# Tuning a minibinder against a Thermofilaceae RCK N-terminal domain-containing protein

Target sequence: MSVIKIVLWALDFTPNNHVQETLSKQVGDEVVFVGVGALTTAEEIISAMTDLKAEEVVTAIEDPCEMHKLLDRGVQPLVAIIEEVCRAEIREECKGYNPNTDVLVEREEGVVALRIREFARVIDIMFQLVDPQEKHVHEHEED

Starting binder, 75 residues: MSEEELERRRKLYVRIKLKIESLKTKKEYPVEYIQEYSVFYVDEIYEMFVKDKKLDDEEAEALRKEIEKKLEKQQ

Predicted complex (target, then binder):
């Protein structure tokens, strides 16, 4: 009997079978995605993981505070490594789209084909000092 | 603390990144495959992490030291 791993899918598009198989191969277990919408806060993600007994979550949290909260609570989320294959106004114009591997996502401006290459784990949040010259910080003051 | 040191701290800009590992190899994933957060002043980072997350003064100081330590290791 294979072990079934419940994974929250917290992105704004629906994964296909190829995406599910991709993660299953990486973790060595049969993965089942449960879509919960593009959750944006650590509290929402933790609540959904608890309610659905999910062991992992795929997220695209953009707020570094929320990512930090998630990590502090002991959750190291997964992120999808995504390639944009094509973008067009209608799906027939999206050259290179492969329905067996790619996810076609409808947007207000048309369609985009996404290819998920693999998943990776967020383990920490890092800080990098930016060179003041790159930010055009004041070099000196006359006053 | 001198006024110059306070001003220096306020002008430090920090880019926030995620440390991401491959599921199979456990090696760090290249930066170009991750989303970088915006560049912030250190004071803004305090507002993001300290007040919003209700960190006490000791936790906030630890975060500052962690940021400085990680920045020193960048080469």

The target was an RCK N-terminal domain-containing protein from Thermofilaceae, possibly just one domain of it. The site ran along target strand E118 to L129, which paired with the binder's first strand through backbone hydrogen bonds. The binder's second helix lay against target P64, C65, H68 and F127, and its third reached target F127 and L129. All structures and outcomes here were computed, and none was measured.

## Round 1: Y33F

Y33F came back with no predicted difference from the start. Neither ring held a steady contact with the target, so the hydroxyl was probably contributing little. The starting sequence remained the working design.

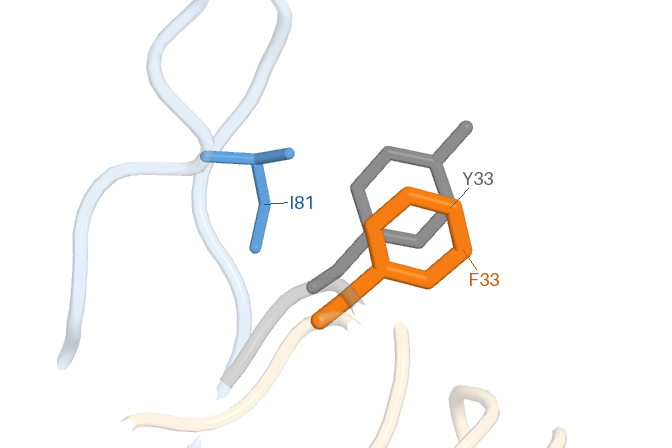
Y33F near target I81, with the old side chain gray, the new one orange and the target blue. Only one of the repeated predictions is pictured each time, with dashes for its possible hydrogen bonds; a bond that most other predictions lack is treated as absent in the text.

## Round 2: L18K+V39T

Against the target, L18K+V39T was predicted to perform far worse than the working design. Binder L18 had rested on target M67 and V122, and binder V39 on target V130, but the variant could not be placed reliably. Burying a lysine among hydrophobic groups was a plausible cause, though V39T may have contributed. Both were dropped.

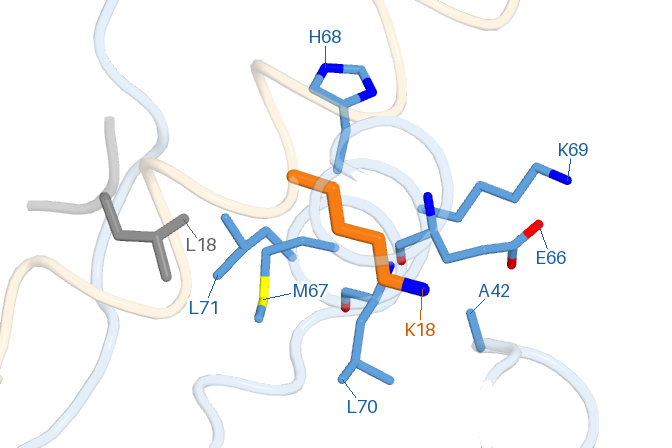
L18K laid onto the earlier pose, beside target A42 and E66 through L71.

## Round 3: K19V+L23Y+L71M

Here's what K19V+L23Y+L71M did: it lowered predicted affinity. Binder K19 had paired with target I123 and D124, binder L23 had nestled among target Q26, L78, F119 and R121, and binder L71 had touched target L129. The variant gave no dependable pose and was discarded. Tyrosine may have been too bulky, but the replacements were not separated.

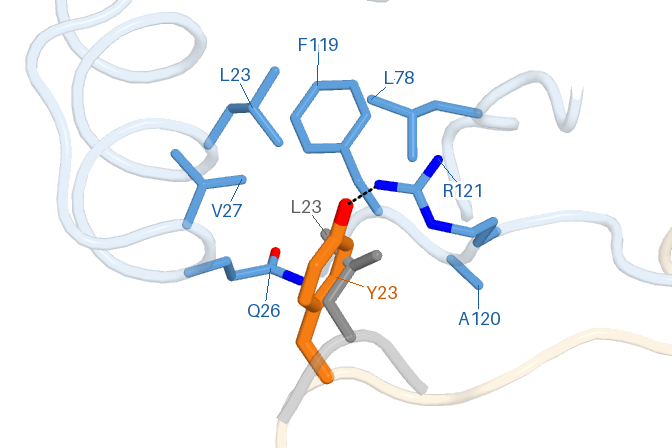
Binder L23Y among target L23, Q26, V27, L78, F119 and R121.

## Round 4: V14K+I20Q+E66D

The V14K+I20Q+E66D change hurt predicted binding and was rejected. Binder V14 had touched target F127, binder I20 had met target V79, A120 and V122, and binder E66 had lacked a steady partner. The new pose was uncertain, but making hydrophobic contact residues polar seemed the likely problem.

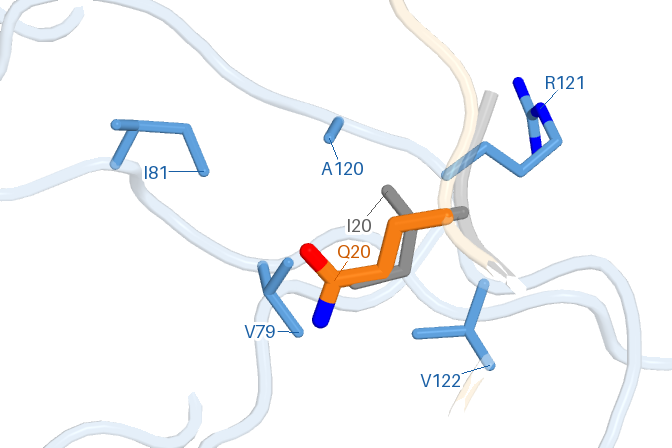
I20Q beside target V79, I81, A120 and V122.

## Round 5: L18I

Checked in silico, L18I looked like an upgrade. The side chain moved from target M67 and V122 to target I125 as the pose shifted, and binder M48 gained contact with target F127. Isoleucine is hydrophobic and β-branched, which may have suited this paired strand. L18I entered the working design.

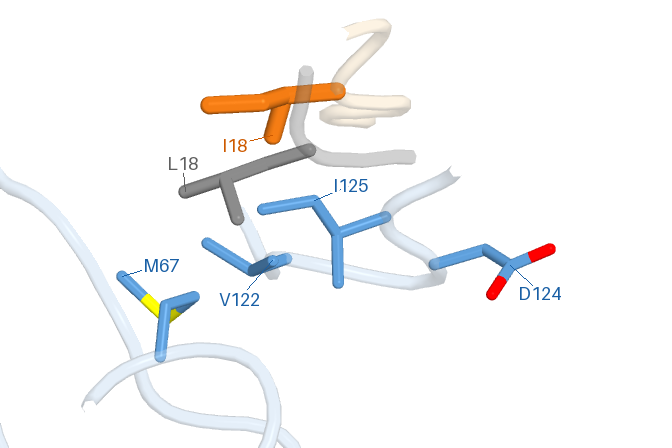
L18I with target M67, V122, D124 and I125.

## Round 6: Y13H+V14I

For Y13H+V14I, binding was expected to persist about unchanged. Binder H13 kept the backbone hydrogen bond to target V130, while its packing moved from target K135 to V130. Binder I14 retained target F127 and added L129, which binder L12 lost. These exchanges may have balanced out, and neither replacement was kept.

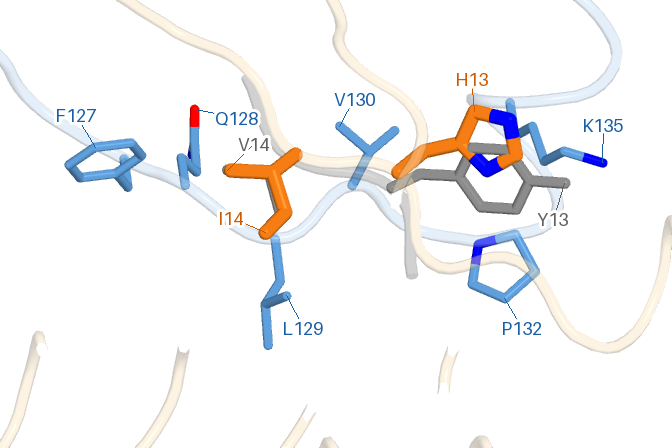
Y13H+V14I along target F127 through V130, P132 and K135.

## Round 7: R8K+M48A

The computed call on R8K+M48A was no difference. Binder position 8 had no steady partner either way. At binder position 48, alanine lost target C65 but still reached H68 and F127, suggesting that methionine's length was dispensable. The working design stayed put.

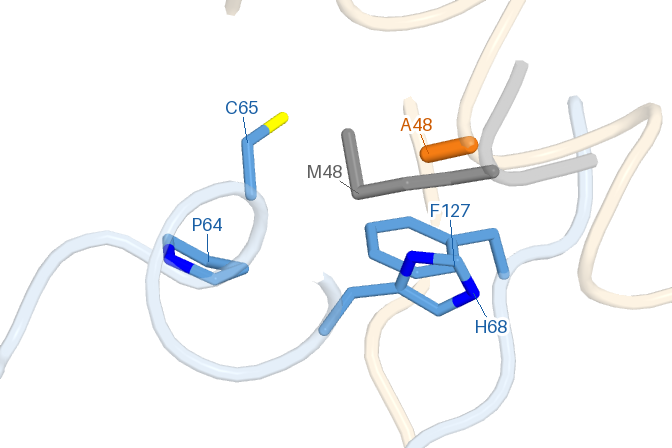
M48A facing target P64, C65, H68 and F127.

## Round 8: S22I+Y37R

The S22I+Y37R form performed far worse than the working design in prediction. Binder S22 had hydrogen-bonded to target E118, and binder Y37 had leaned on target C65. No trustworthy pose remained, and the pair was dropped. Isoleucine's side chain cannot hydrogen-bond, and arginine put a charge at a packing contact, so either could have been responsible.

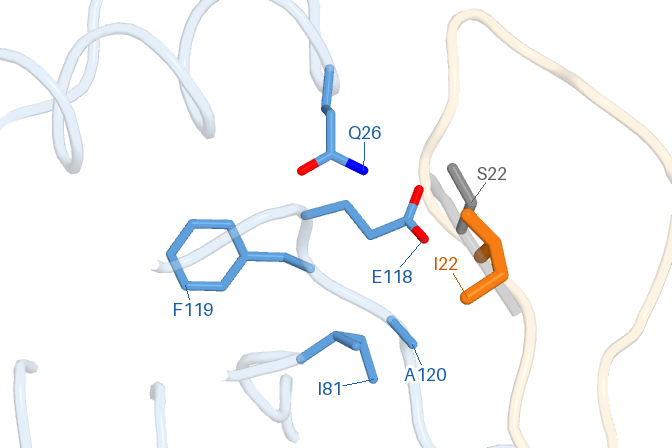
S22I near target Q26, I81, E118 and A120.

## Round 9: S22N+Y41R

S22N+Y41R raised this binder's predicted affinity. Binder N22 only grazed target E118, where serine had made a hydrogen bond. Binder Y41 had lacked a steady contact, whereas R41 formed salt bridges with target D63 and E142. That charge pairing was an appealing explanation, although never tested alone. Both replacements were carried forward.

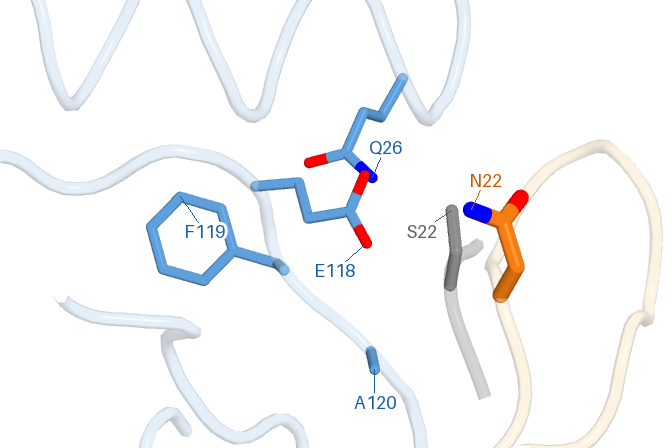
S22N near target Q26, E118, F119 and A120.

## Round 10: K17R+E66Y

The K17R+E66Y change badly hurt modelled binding and was discarded. Binder R17 kept the backbone bond to target M126 but lost lysine's packing there. Binder E66 had by now settled against target L129, which tyrosine hardly reached. Binder Y13 and I34 also lost packing on target V130, so that end of the interface may have loosened.

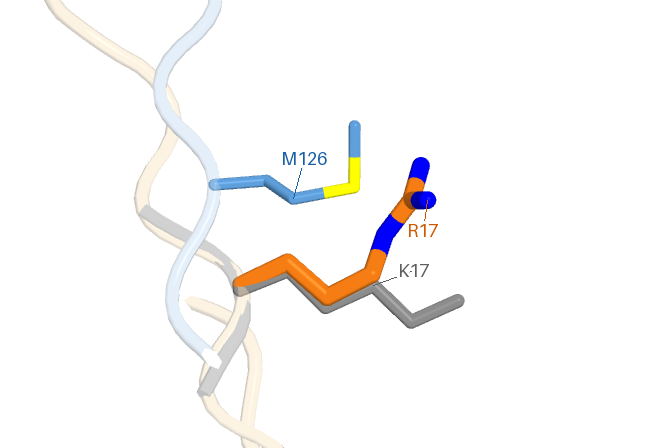
K17R beside target M126.

## Round 11: E21L+F49I+D52S

In silico, E21L+F49I+D52S looked like a binder upgrade. Binder L21 kept the backbone bond to target R121 and offered target I123 a more hydrophobic neighbour. Binder I49 held target F127 and L129 while giving up Q128. Binder position 52 left target H68, with serine instead touching target M126 and hydrogen-bonding to the F127 backbone.

Binder L23 also gained a backbone bond to target F119, extending the strand pairing. No single replacement could be credited, and all three joined the working design.

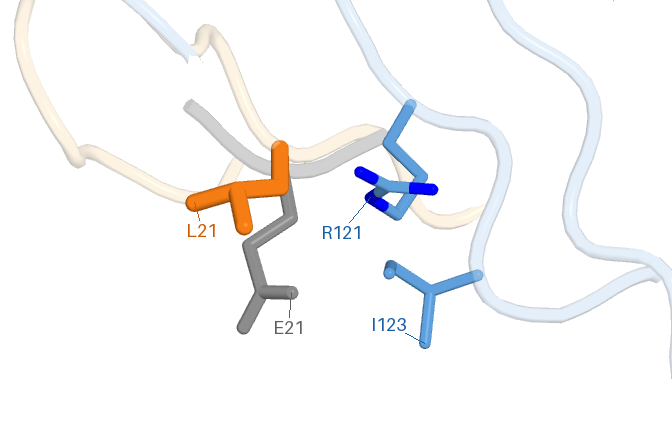
E21L beside target R121 and I123.

## Round 12: K17R+M48A+L63V

For K17R+M48A+L63V, predicted binding stayed about the same, and the set was not adopted. Binder R17 again lost packing on target M126, binder A48 kept only target F127, and binder V63 let go of target L129. A new salt bridge from binder E44 to target K69 may have compensated. Tolerance of K17R here pointed toward E66Y as the trouble in round 10, although the backgrounds differed.

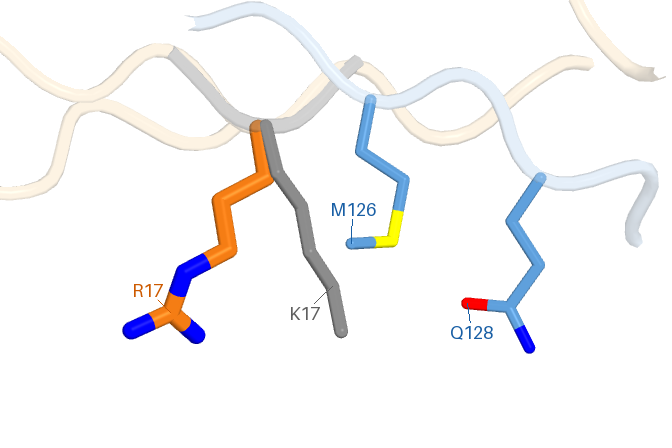
K17R with target M126 and Q128.

## Round 13: S2T+K73R

S2T+K73R drew a computed call of no difference. Both were conservative replacements at binder positions with no steady target contact before or after. Neither was retained.

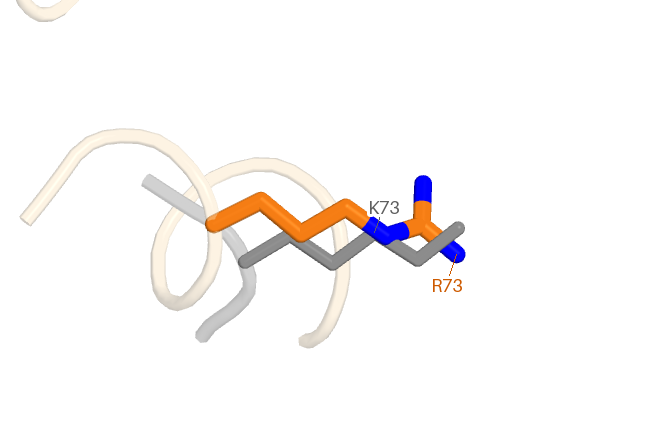
K73R, with no target residue close enough to draw.

## Round 14: E44P

Against the target, E44P was predicted to do worse than the working design and was rejected. Binder E44 had touched target C65, which proline did not, and binder L23 lost target Q26. Proline also lacks a backbone NH and may have disturbed the binder's second helix.

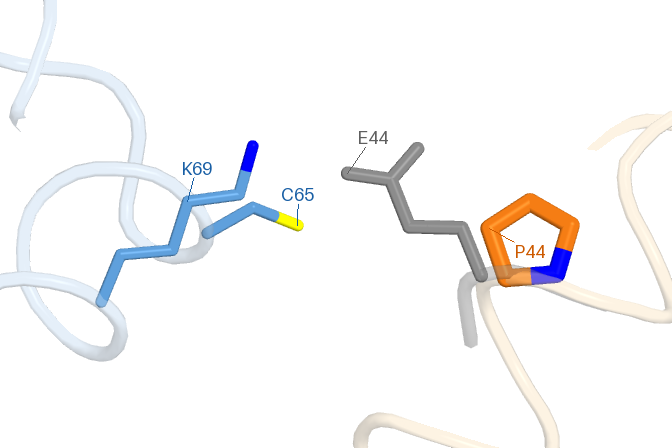
E44P near target C65 and K69.

## Round 15: K24A

Here's what K24A did: it left predicted affinity about unchanged. Alanine kept lysine's contact with target E118 but lost Q26, while binder E44 gained a salt bridge to target K69. The long side chain appeared optional in this loop, and the working design stood.

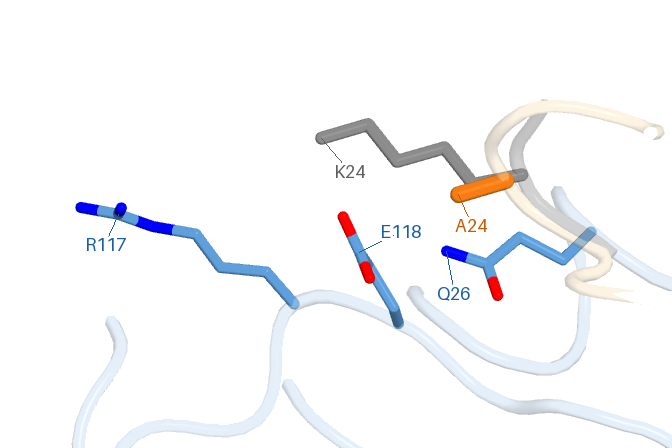
K24A near target Q26, R117 and E118.

## Round 16: V14F+L23D+K24V

The V14F+L23D+K24V change weakened predicted binding and was dropped. Binder F14 added contact with target L129, while binder V24 kept target Q26 but lost E118. Binder D23 formed a salt bridge to target R121, giving up leucine's packing on target Q26 and F119 and the backbone bond to F119. That trade plausibly cost more than it returned, though it was not isolated.

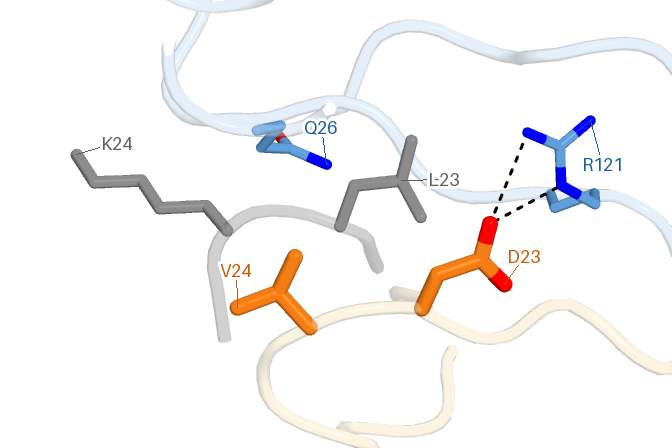
L23D+K24V near target Q26 and R121, with the old binder laid onto the new pose.

## Round 17: E66R

Checked computationally, E66R looked like a wash. Arginine preserved glutamate's packing on target L129 and added a hydrogen bond to its backbone. The contacts did not explain why this brought no gain, and the replacement was not kept.

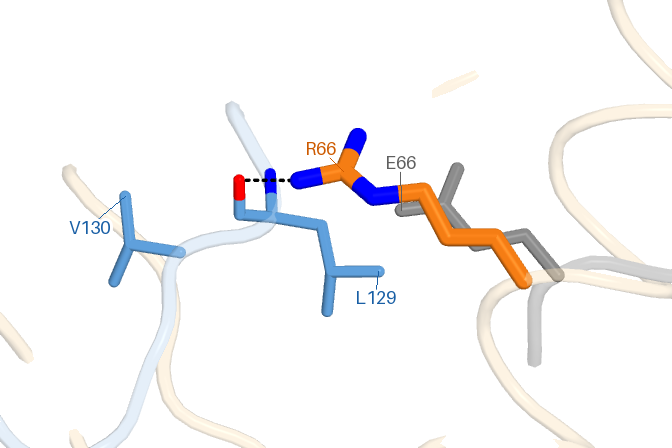
E66R beside target L129 and V130.

## Round 18: E66R+K73R

For E66R+K73R, binding was expected to hold steady. Binder R66 again touched and hydrogen-bonded to target L129, and binder position 73 still had no steady partner. Binder R15 and I34 lost target E134, and binder K70 lost target L129, apparently at little cost. The pair was not adopted.

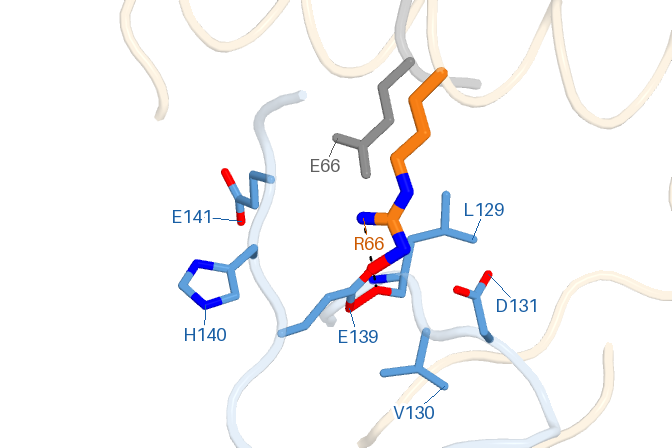
E66R with target L129 through D131 and E139 through E141.

## The resulting design

The best design was the one from round 11, carrying L18I+E21L+S22N+Y41R+F49I+D52S. It was predicted to bind far better than the start, with a confidently modelled interface.

Final sequence: MSEEELERRRKLYVRIKIKILNLKTKKEYPVEYIQEYSVFRVDEIYEMIVKSKKLDDEEAEALRKEIEKKLEKQQ

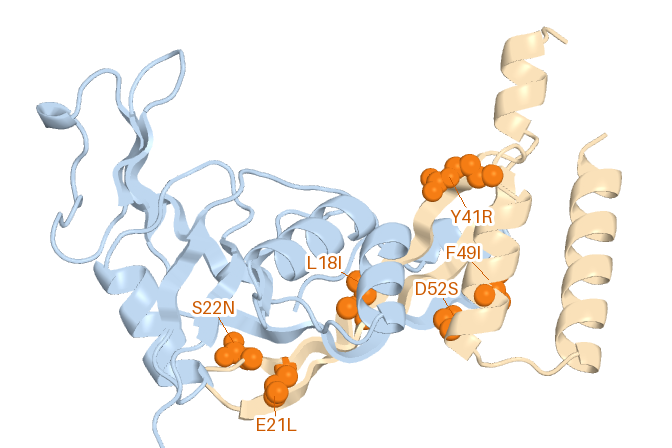
The final complex, with the target pale blue, the binder pale orange and the changed side chains as orange spheres.

## What this target wanted

The predictions favored a binder strand, from position 13 to the loop at 23, paired with the target backbone between F119 and V130. Hydrophobic side chains accompanied it, with binder V14 and I16 on target F127, binder I18 on target I125, binder L21 on target I123 and binder L23 on target F119. Only isoleucine at 18 was shown to improve the prediction on its own.

Around that strand, the favored design covered target F127 and L129 with binder I49 and placed small, polar S52 against the target backbone. At the edges, binder R41 paired with target D63, and binder N22 hydrogen-bonded to target E118 in the final model. Binder positions 24 and 48 tolerated alanine, and 66 tolerated arginine.

The predictions disfavored proline at binder position 44. On the weaker evidence of combined replacements, they also argued against charged or polar residues at binder positions 14, 18 and 20, aspartate or tyrosine at 23, tyrosine at 66, and the S22I+Y37R pair.